Antibody Fv variants against peptide-methionine (S)-S-oxide reductase

Target, peptide-methionine (S)-S-oxide reductase from Rhodobacterales (possibly a single domain): MTPPADLPALLAAVPAGTSTGRACDKRYIVTRNQFNAGRSTKLVAEELGGGDYISMNFYNLASGPRLYPCEMPAEKVIAFLRAYVADPVPTPCAD

Starting Fv: VH: QVQLQQSGPRLVRPSQTLSLTCAISGDSVSREFILWSWIRQSPSRGLEWLGRTYYFDEWYNDYAVSVKSRITVNPDTSRNQFTLQLNSVTPEDTALYYCARADLKEFSWGFDYWGQGTLVTVSS VL: QSALTQPASVSGSPGQSITISCTGTSSDGGRFHFLSWYQQHPDKAPKVLLYDVSKRASGVSSRFSGSKSGNTASLTISGLQAEDQADYHCSSSALRRPVVFGGGTKLTVL

Here is the predicted structure of the unmutated complex.
Amino acid sequence: MTPPADLPALLAAVPAGTSTGRACDKRYIVTRNQFNAGRSTKLVAEELGGGDYISMNFYNLASGPRLYPCEMPAEKVIAFLRAYVADPVPTPCAD
Amino acid sequence: QVQLQQSGPRLVRPSQTLSLTCAISGDSVSREFILWSWIRQSPSRGLEWLGRTYYFDEWYNDYAVSVKSRITVNPDTSRNQFTLQLNSVTPEDTALYYCARADLKEFSWGFDYWGQGTLVTVSS
Amino acid sequence: QSALTQPASVSGSPGQSITISCTGTSSDGGRFHFLSWYQQHPDKAPKVLLYDVSKRASGVSSRFSGSKSGNTASLTISGLQAEDQADYHCSSSALRRPVVFGGGTKLTVL
């Protein structure tokens, strides 16, 4: 499907690789990886302790961006991304 | 070098609790982004993931649906180990049991270190 | 339930290349996340060969390579050697199952 206009920015706000964060008072391990020279993005989120799971592919096609949820409604993926806030990365001492 | 050393009884009677321990050297059971799993292997079911424990500010568990009602995986930070308890065992639980580590940052959820294996037989 | 399907057995002669497949039940490659391959010799624990589809673990020969197309991942062993005779397992994450293993493939070196 064609994603909402805010989705690319929401995806970009998720740290690359594996990180943690929160959505709707739940904690998740989230992995965001890019493929095909950055034209493809895969995101998987697993709720800590089980219970919830988000999976999607996102493609930047010449015909426009496309969101493909993996065995779930697109609305679930969009709602998750809109609610998701990554945990702060521990700041190294900048001295 | 990370090493996982398993221990525990090899014969368990039906309806009792199977208990195994995995002692860790070269790493910490409480290190973030590391998942500590139990996996079993039988001729009829192949490799089967059972559950895991992991730490992000507090302890979490994930369990396979097939055993969720009977399984507990617990860390022990003072001994740097984690345990498997599987309640109410039947002969179907006879298998070779492994503990394994997954490093989410380095190995993308792959199991990079495995224990030596413990063959557990459930019989009268 | 989503499962990873592997052929039960494959065989090859020394020096040949062989390929072992690992196929998910979904046509969307996103179903199977964090795909890895393990080698298991008799009476030994599995040993990781590849992770993230195609990345070799430390100390693994470049004769082992991995790829993915659609919902099928492939392990290729080139220059087959007698010590490659073992069981090979794929593993990934799937919906509602954090870890799924394929059924395993027995490689025989003739």

The site is a set of strands and adjoining loops, where the nonpolar Ile29, Val44 and Leu48 and the aromatic Tyr53 lie among threonines and the charged Arg27, Lys42, Glu46 and Glu71. Target residues have no prefix, while H: and L: mark the binder's heavy and light chains, each numbered sequentially rather than by an antibody convention. All structures and binding effects described here are computed, and none has been measured.

Design 1. Carrying L:Asp28 to Met, the modelled complex appears about as stable as the starting one. The aspartate, in CDR-L1, has no lasting contact with the target, and the methionine only grazes Glu71. Elsewhere, H:Tyr54 loses its packing against Leu48 and H:Asp62 against Gly49, at no evident net cost. The starting design is retained.

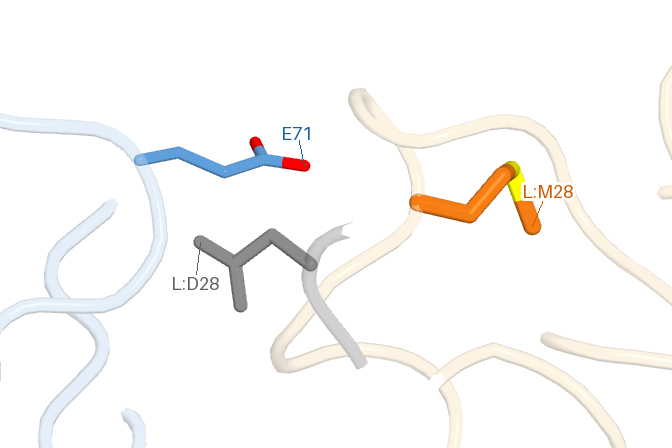
L:Asp28 to Met near target Glu71, with the old binder laid onto the new pose, the old side chain in gray, the new in orange and the target residue in blue. In every panel, a dashed line is a polar contact in that particular model; the text counts only contacts that most of the models share.

Design 2. H:Arg52 to Tyr is predicted to be roughly neutral for binding, relative to the best design so far. This CDR-H2 arginine forms a salt bridge with Glu46, which the tyrosine hardly reaches. Contacts of H:Asp62 with Gly49, H:Trp109 with Ile29 and L:Arg31 with Cys70 also lapse. The salt bridge thus seems dispensable, but the swap is not kept.

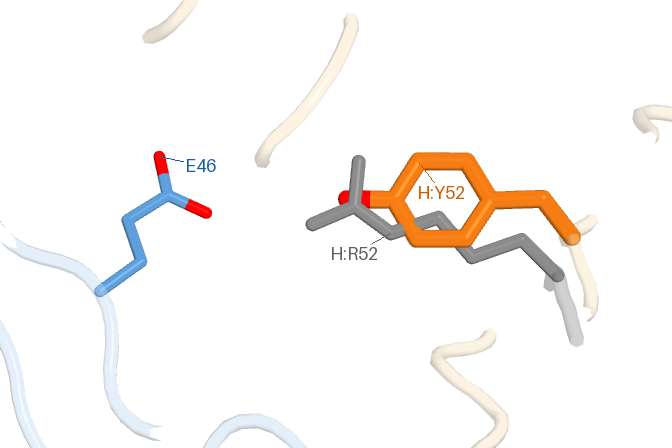
H:Arg52 to Tyr beside target Glu46.

Design 3. H:Tyr54 to Trp is computed to be a strongly affinity-reducing change. In CDR-H2, the tyrosine lies against Leu48 and hydrogen bonds to the backbone of Gly49, whereas the variant cannot be placed reliably on the target. Tryptophan is bulkier and has no hydroxyl, so it probably cannot reproduce the fit to this loop. Tyrosine stays.

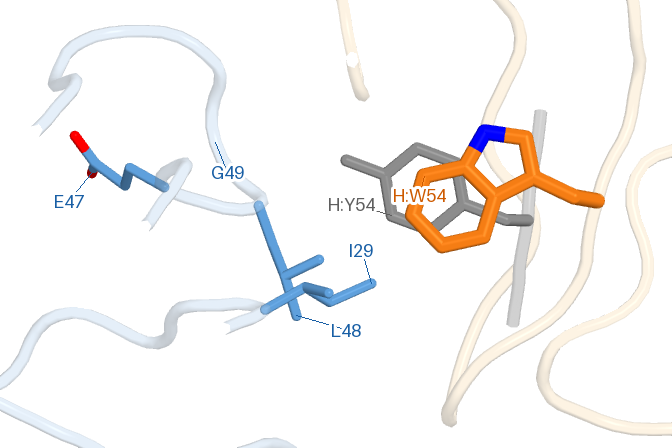
H:Tyr54 to Trp with target Ile29, Glu47, Leu48 and Gly49.

Design 4. With L:Leu95 to Phe, the binder is predicted to outperform the best design so far. The CDR-L3 leucine rests against Tyr53 and Glu71, and the phenylalanine against Tyr53 alone. An aromatic ring may make a better partner for the target's tyrosine, although the contacts alone do not establish this. The swap is carried forward.

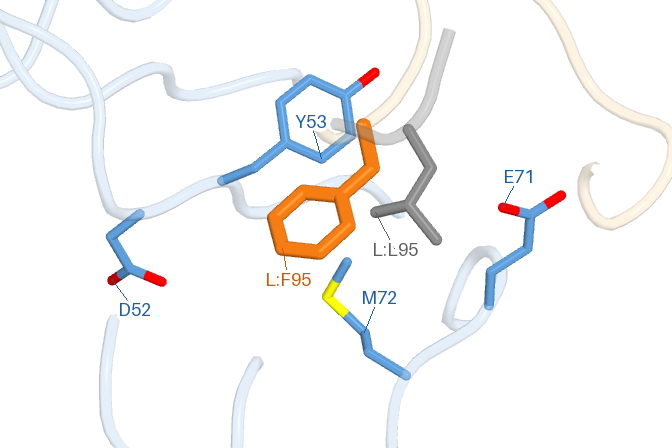
L:Leu95 to Phe with target Asp52, Tyr53, Glu71 and Met72.

Design 5. Carrying L:Arg96 to Pro, the modelled complex appears far less stable than that of the best design so far. This CDR-L3 arginine makes no persistent target contact, yet the variant has no well-defined binding mode, so a lost side-chain contact is not the explanation. Proline restricts the backbone and may shape the loop unfavorably among its present neighbors. The swap is dropped.

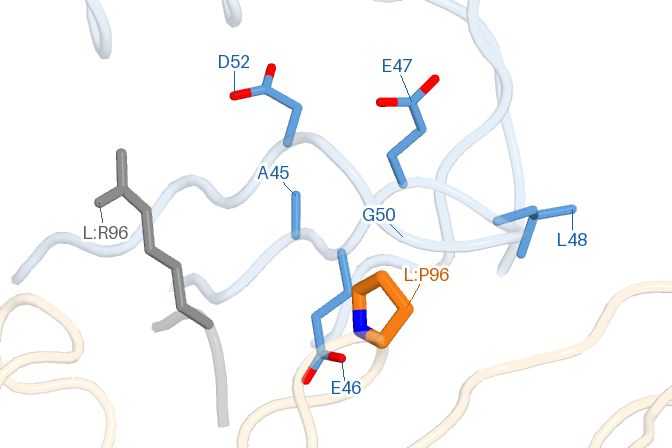
L:Arg96 to Pro, laid onto the earlier pose, near target Glu46, Glu47, Leu48 and Asp52.

Design 6. Together, H:Arg52 to Glu, H:Tyr54 to Glu and L:Gly29 to Arg are expected to be highly detrimental to binding. They replace the salt-bridge partner of Glu46, the ring that engages Leu48 and Gly49, and a CDR-L1 glycine that skims Glu71. No dependable pose results. Repulsion between the new carboxylates and Glu46 is plausible, as is a cost from losing the ring, but the effects cannot be separated. None of the swaps is kept.

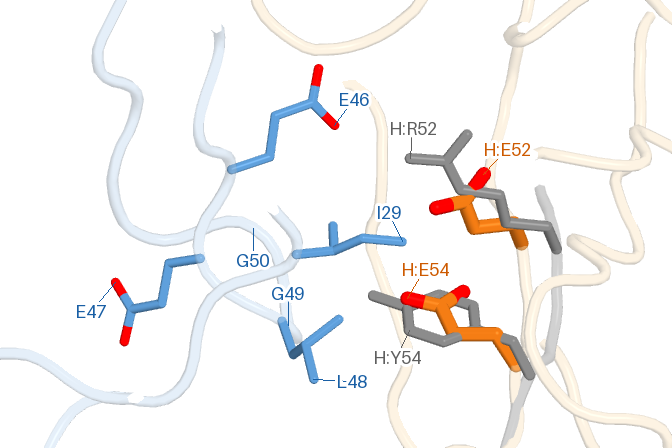
H:Tyr54 to Glu and H:Arg52 to Glu with target Ile29 and Glu46 through Gly50.

Design 7. L:Phe34 to Gln is predicted to be an affinity-reducing change. The CDR-L1 phenylalanine covers Thr31 and Val44, while glutamine finds no stable partner. The adjacent L:His33 also loses the hydrogen bonds it makes to Lys42, Tyr53 and Ser55 in the best design so far. The ring probably both suits the methyl-bearing patch beneath it and helps position the histidine. Phenylalanine is retained.

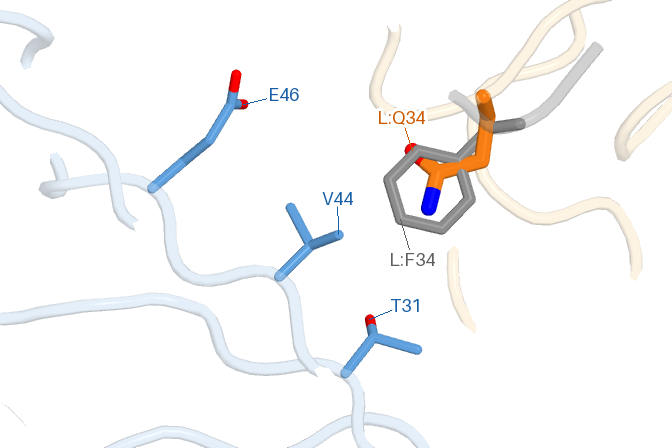
L:Phe34 to Gln with target Thr31, Val44 and Glu46.

Design 8. With L:Gly29 to Asp, L:Phe34 to Ser and L:Phe95 to Val, the binder is computed to underperform the best design so far. The valine still meets Tyr53, but the aspartate gives up glycine's faint contact with Glu71, and the serine leaves Thr31 and Val44 unengaged. L:His33 loses the same hydrogen bonds as in design 7, which suggests that removing the L:Phe34 ring contributes, without excluding the other swaps. All are discarded.

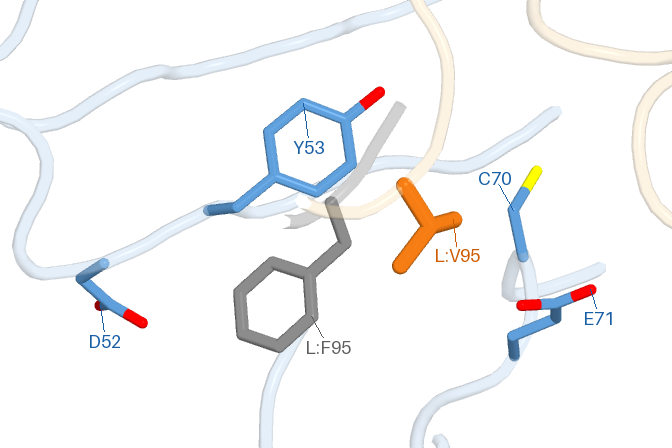
L:Phe95 to Val with target Asp52, Tyr53, Cys70 and Glu71.

Design 9. Carrying H:Phe56 to Tyr, the modelled complex appears much less stable than that of the best design so far. Either CDR-H2 ring sits against Thr20, Ile29 and Leu48, with a backbone hydrogen bond to Arg27. However, H:Tyr60 loses contact with Gly49, and H:Lys105 its hydrogen bond to the Thr18 backbone. The added hydroxyl may be hard to accommodate in this largely nonpolar patch, though the contacts do not readily explain so large an effect. Phenylalanine stays.

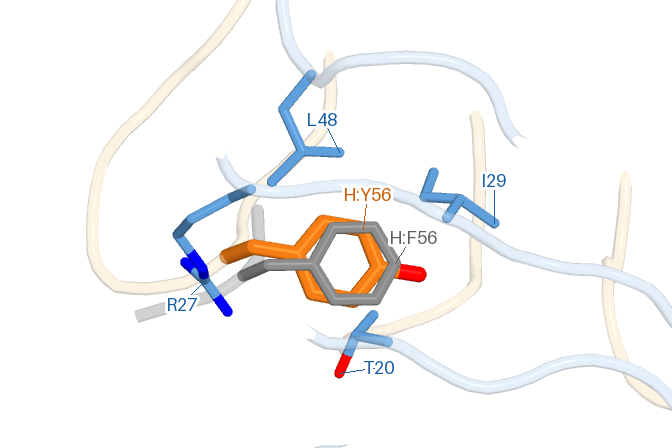
H:Phe56 to Tyr among target Thr20, Arg27, Ile29 and Leu48.

Design 10. H:Phe56 to Glu is predicted to be severely detrimental to binding. The ring that spans Thr20, Ile29 and Leu48 is removed, and the variant's position on the target becomes uncertain. Although Arg27 is nearby, a carboxylate is probably too costly to strip of water beside isoleucine and leucine. The swap is rejected.

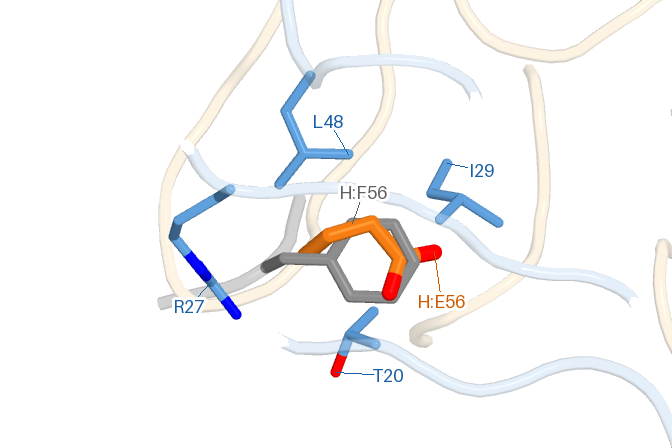
H:Phe56 to Glu, laid onto the earlier pose, among target Thr20, Arg27, Ile29 and Leu48.

Design 11. H:Asn61 to Ser is computed to be an essentially affinity-neutral change. Both small polar residues only brush Gly49 from CDR-H2, consistent with a peripheral role. The neighboring framework residue H:Asp62 loses its hydrogen bond to the Gly50 backbone without apparent penalty. The best design so far is unchanged.

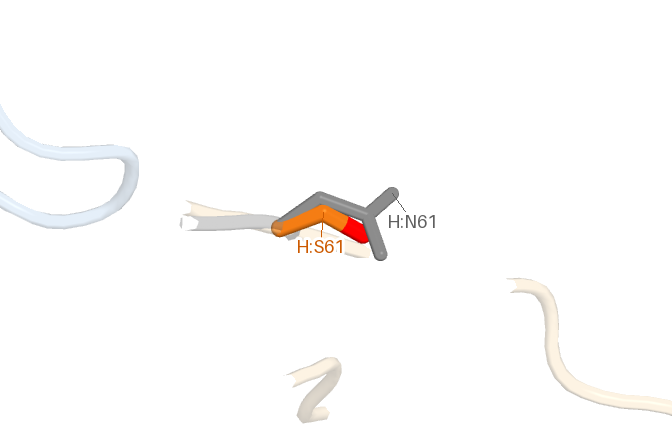
H:Asn61 to Ser, with no target residue close enough to be drawn.

Design 12. With H:Leu104 to His, L:Gly29 to Lys and L:His33 to Met, the binder is predicted to fall far short of the best design so far. In CDR-H3, H:Leu104 lies against Thr18 and Ile29, and its backbone hydrogen bonds to Thr18. L:His33 contacts Lys42 and Val44 and hydrogen bonds to Lys42, Tyr53 and Ser55, while L:Gly29 is marginal. The variant yields no trustworthy pose. A more polar group beside Ile29 and the loss of the L:His33 hydrogen bonds could both matter, but neither is tested alone. None of the swaps is kept.

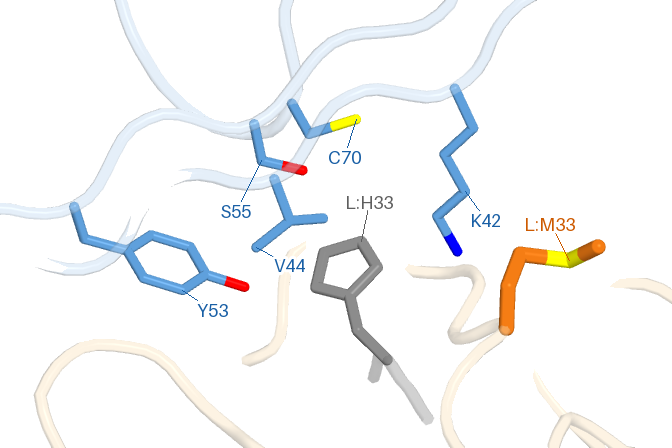
L:His33 to Met, laid onto the earlier pose, with target Lys42, Val44, Tyr53 and Ser55.

Design 13. Carrying L:Gly30 to Glu, the modelled complex appears about as stable as that of the best design so far. The CDR-L1 glycine just reaches Glu71, and the glutamate makes only glancing contact with Lys42, Asn57 and Cys70. There seems to be room for a side chain here, but no salt bridge with Lys42 results. Glycine is retained.

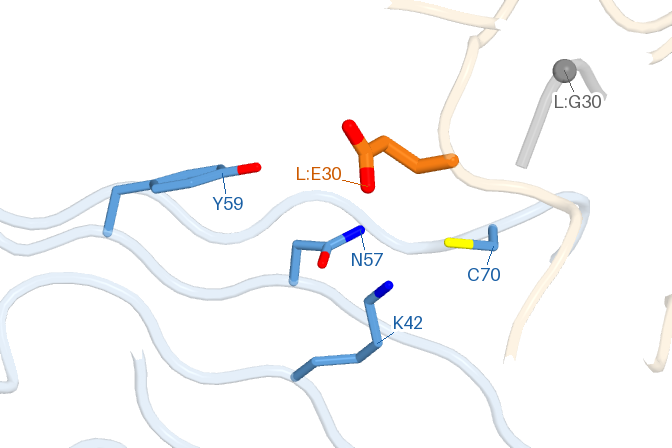
L:Gly30 to Glu near target Lys42, Asn57, Tyr59 and Cys70, with the old binder laid onto the new pose.

Design 14. H:Trp109 to Phe is expected to be highly detrimental to binding. The CDR-H3 tryptophan rests on Ile29 and Glu46, whereas the smaller ring holds no consistent contact and the binder shifts. L:Phe95 now meets Ile29, and its backbone and that of L:Arg96 hydrogen bond to Glu46. Meanwhile H:Arg52 loses its salt bridge and H:Tyr54 its hold on Leu48 and Gly49. Phenylalanine may lack the reach or the hydrogen-bond donor to anchor this position. The swap is dropped.

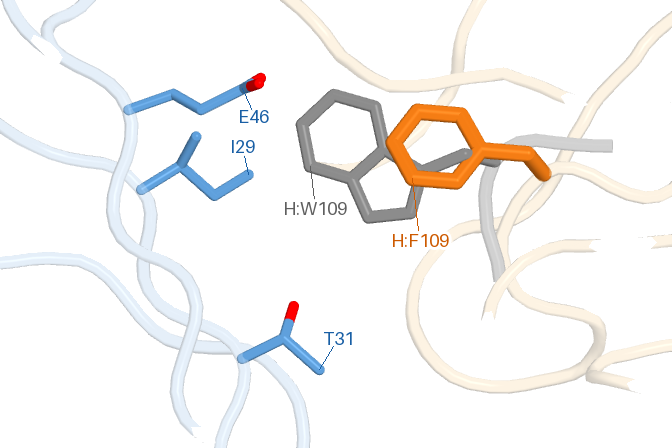
H:Trp109 to Phe with target Ile29, Thr31 and Glu46.

Design 15. H:Trp109 to Arg is predicted to be an affinity-enhancing change. Packing against Ile29 and Glu46 gives way to a salt bridge with Glu46 and a hydrogen bond to Thr31. Read with design 14, this suggests that a long side chain with a polar, positively charged tip suits this spot better than aromatic surface alone. The swap is carried forward alongside L:Phe95.

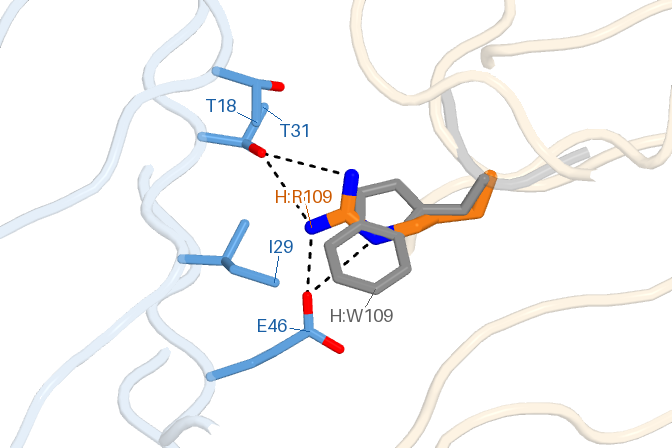
H:Trp109 to Arg with target Thr18, Ile29, Thr31 and Glu46.

Design 16. With H:Leu35 to Phe, L:Phe95 to Leu and L:Arg96 to Pro, the binder is computed to outperform the best design so far. In CDR-H1, H:Phe35 reaches Ile29, where leucine had no regular contact. The restored L:Leu95 lies against Glu46 and Tyr53, and L:Pro96, unlike the arginine, also meets Tyr53. L:Arg31 loses contact with Cys70. No swap can be credited alone, but the contrast with design 5 suggests that the proline's effect depends on its surroundings, which now differ at H:35, H:109 and L:95. All three swaps are carried forward.

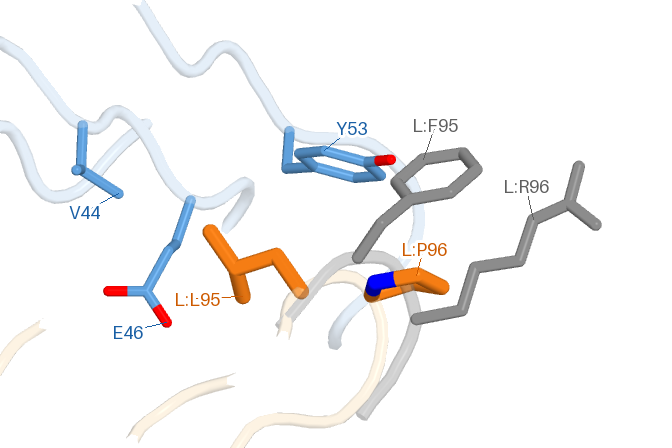
L:Phe95 to Leu and L:Arg96 to Pro with target Val44, Glu46 and Tyr53.

Design 17. Carrying L:Pro96 to Ala, the modelled complex appears far less stable than that of the best design so far. The proline's contact with Tyr53 is lost and the binder moves: the backbones of L:Ala96 and L:Arg97 hydrogen bond to Glu46, and L:Leu95 meets Ile29 and Thr31. H:Phe35 leaves Ile29, H:Tyr60 leaves Gly49, and the salt bridge from H:Asp57 to Arg27 breaks. In this setting, proline probably holds CDR-L3 in a shape that lets both chains sit properly. Proline stays.

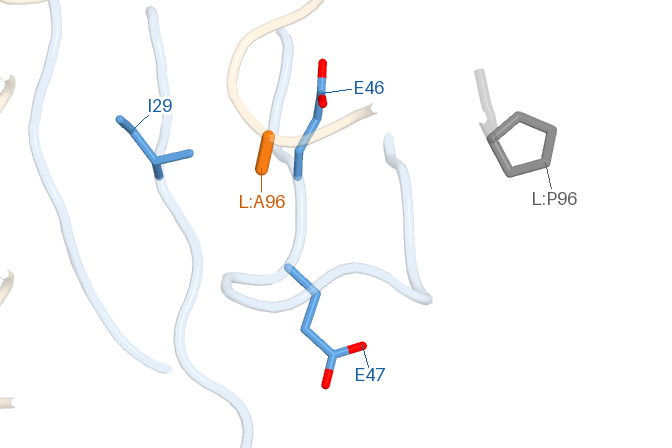
L:Pro96 to Ala near target Ile29, Glu46 and Glu47, with the old binder laid onto the new pose.

Design 18. H:Phe33 to Tyr is predicted to be about neutral for binding, relative to the best design so far. Both CDR-H1 rings lie along Thr18, Ser19 and Thr20. This polar stretch presumably accommodates a hydroxyl more easily than the patch beneath H:Phe56, though no hydrogen bond is gained. The swap is not adopted.

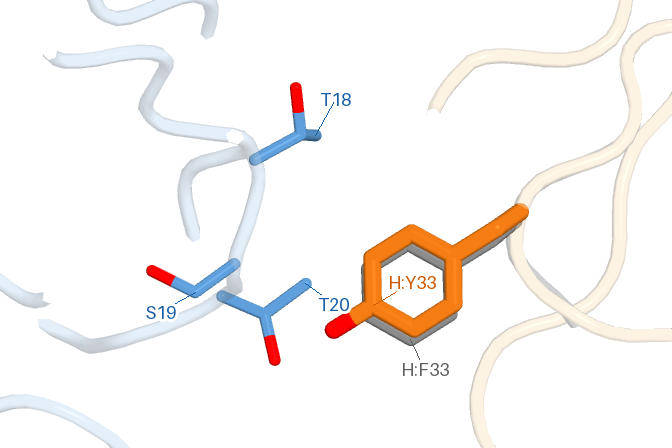
H:Phe33 to Tyr along target Thr18, Ser19 and Thr20.

The best design overall is design 16: VH: QVQLQQSGPRLVRPSQTLSLTCAISGDSVSREFIFWSWIRQSPSRGLEWLGRTYYFDEWYNDYAVSVKSRITVNPDTSRNQFTLQLNSVTPEDTALYYCARADLKEFSRGFDYWGQGTLVTVSS VL: QSALTQPASVSGSPGQSITISCTGTSSDGGRFHFLSWYQQHPDKAPKVLLYDVSKRASGVSSRFSGSKSGNTASLTISGLQAEDQADYHCSSSALPRPVVFGGGTKLTVL

It differs from the start by H:Leu35 to Phe, H:Trp109 to Arg and L:Arg96 to Pro. It is predicted to bind far better than the starting Fv, and its interface is modelled with confidence.

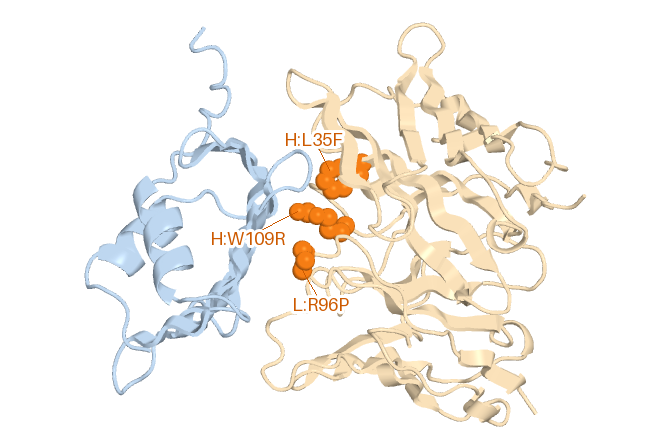
The whole final complex, with the target in pale blue, the binder in pale orange and the side chains that differ from the start as orange spheres.

The predictions favor closely fitted, largely nonpolar side chains around Ile29 and Leu48. The clearest cases are H:Phe56 and H:Tyr54, the latter hydrogen bonding to the Gly49 backbone. H:Phe35 and H:Leu104 also cover Ile29, though neither is tested alone, and H:Asp57 pairs with Arg27. Glu46 is best met by arginine at H:109, while the charge at H:52 appears dispensable. Either phenylalanine or tyrosine at H:33 suits Thr18 through Thr20.

On the light chain, the predictions favor an aromatic ring at L:34 over Thr31 and Val44, with L:His33 hydrogen bonding beside it. Tyr53 takes nonpolar partners at L:95 and L:96, where proline is favored in the company of L:Leu95, H:Phe35 and H:Arg109. The swaps tried at L:28, L:30 and H:61 make little difference. The predictions argue against acidic residues facing the Ile29 and Leu48 patch, polar replacements for L:Phe34, and the assumption that aromatic residues are interchangeable at H:54, H:56 or H:109.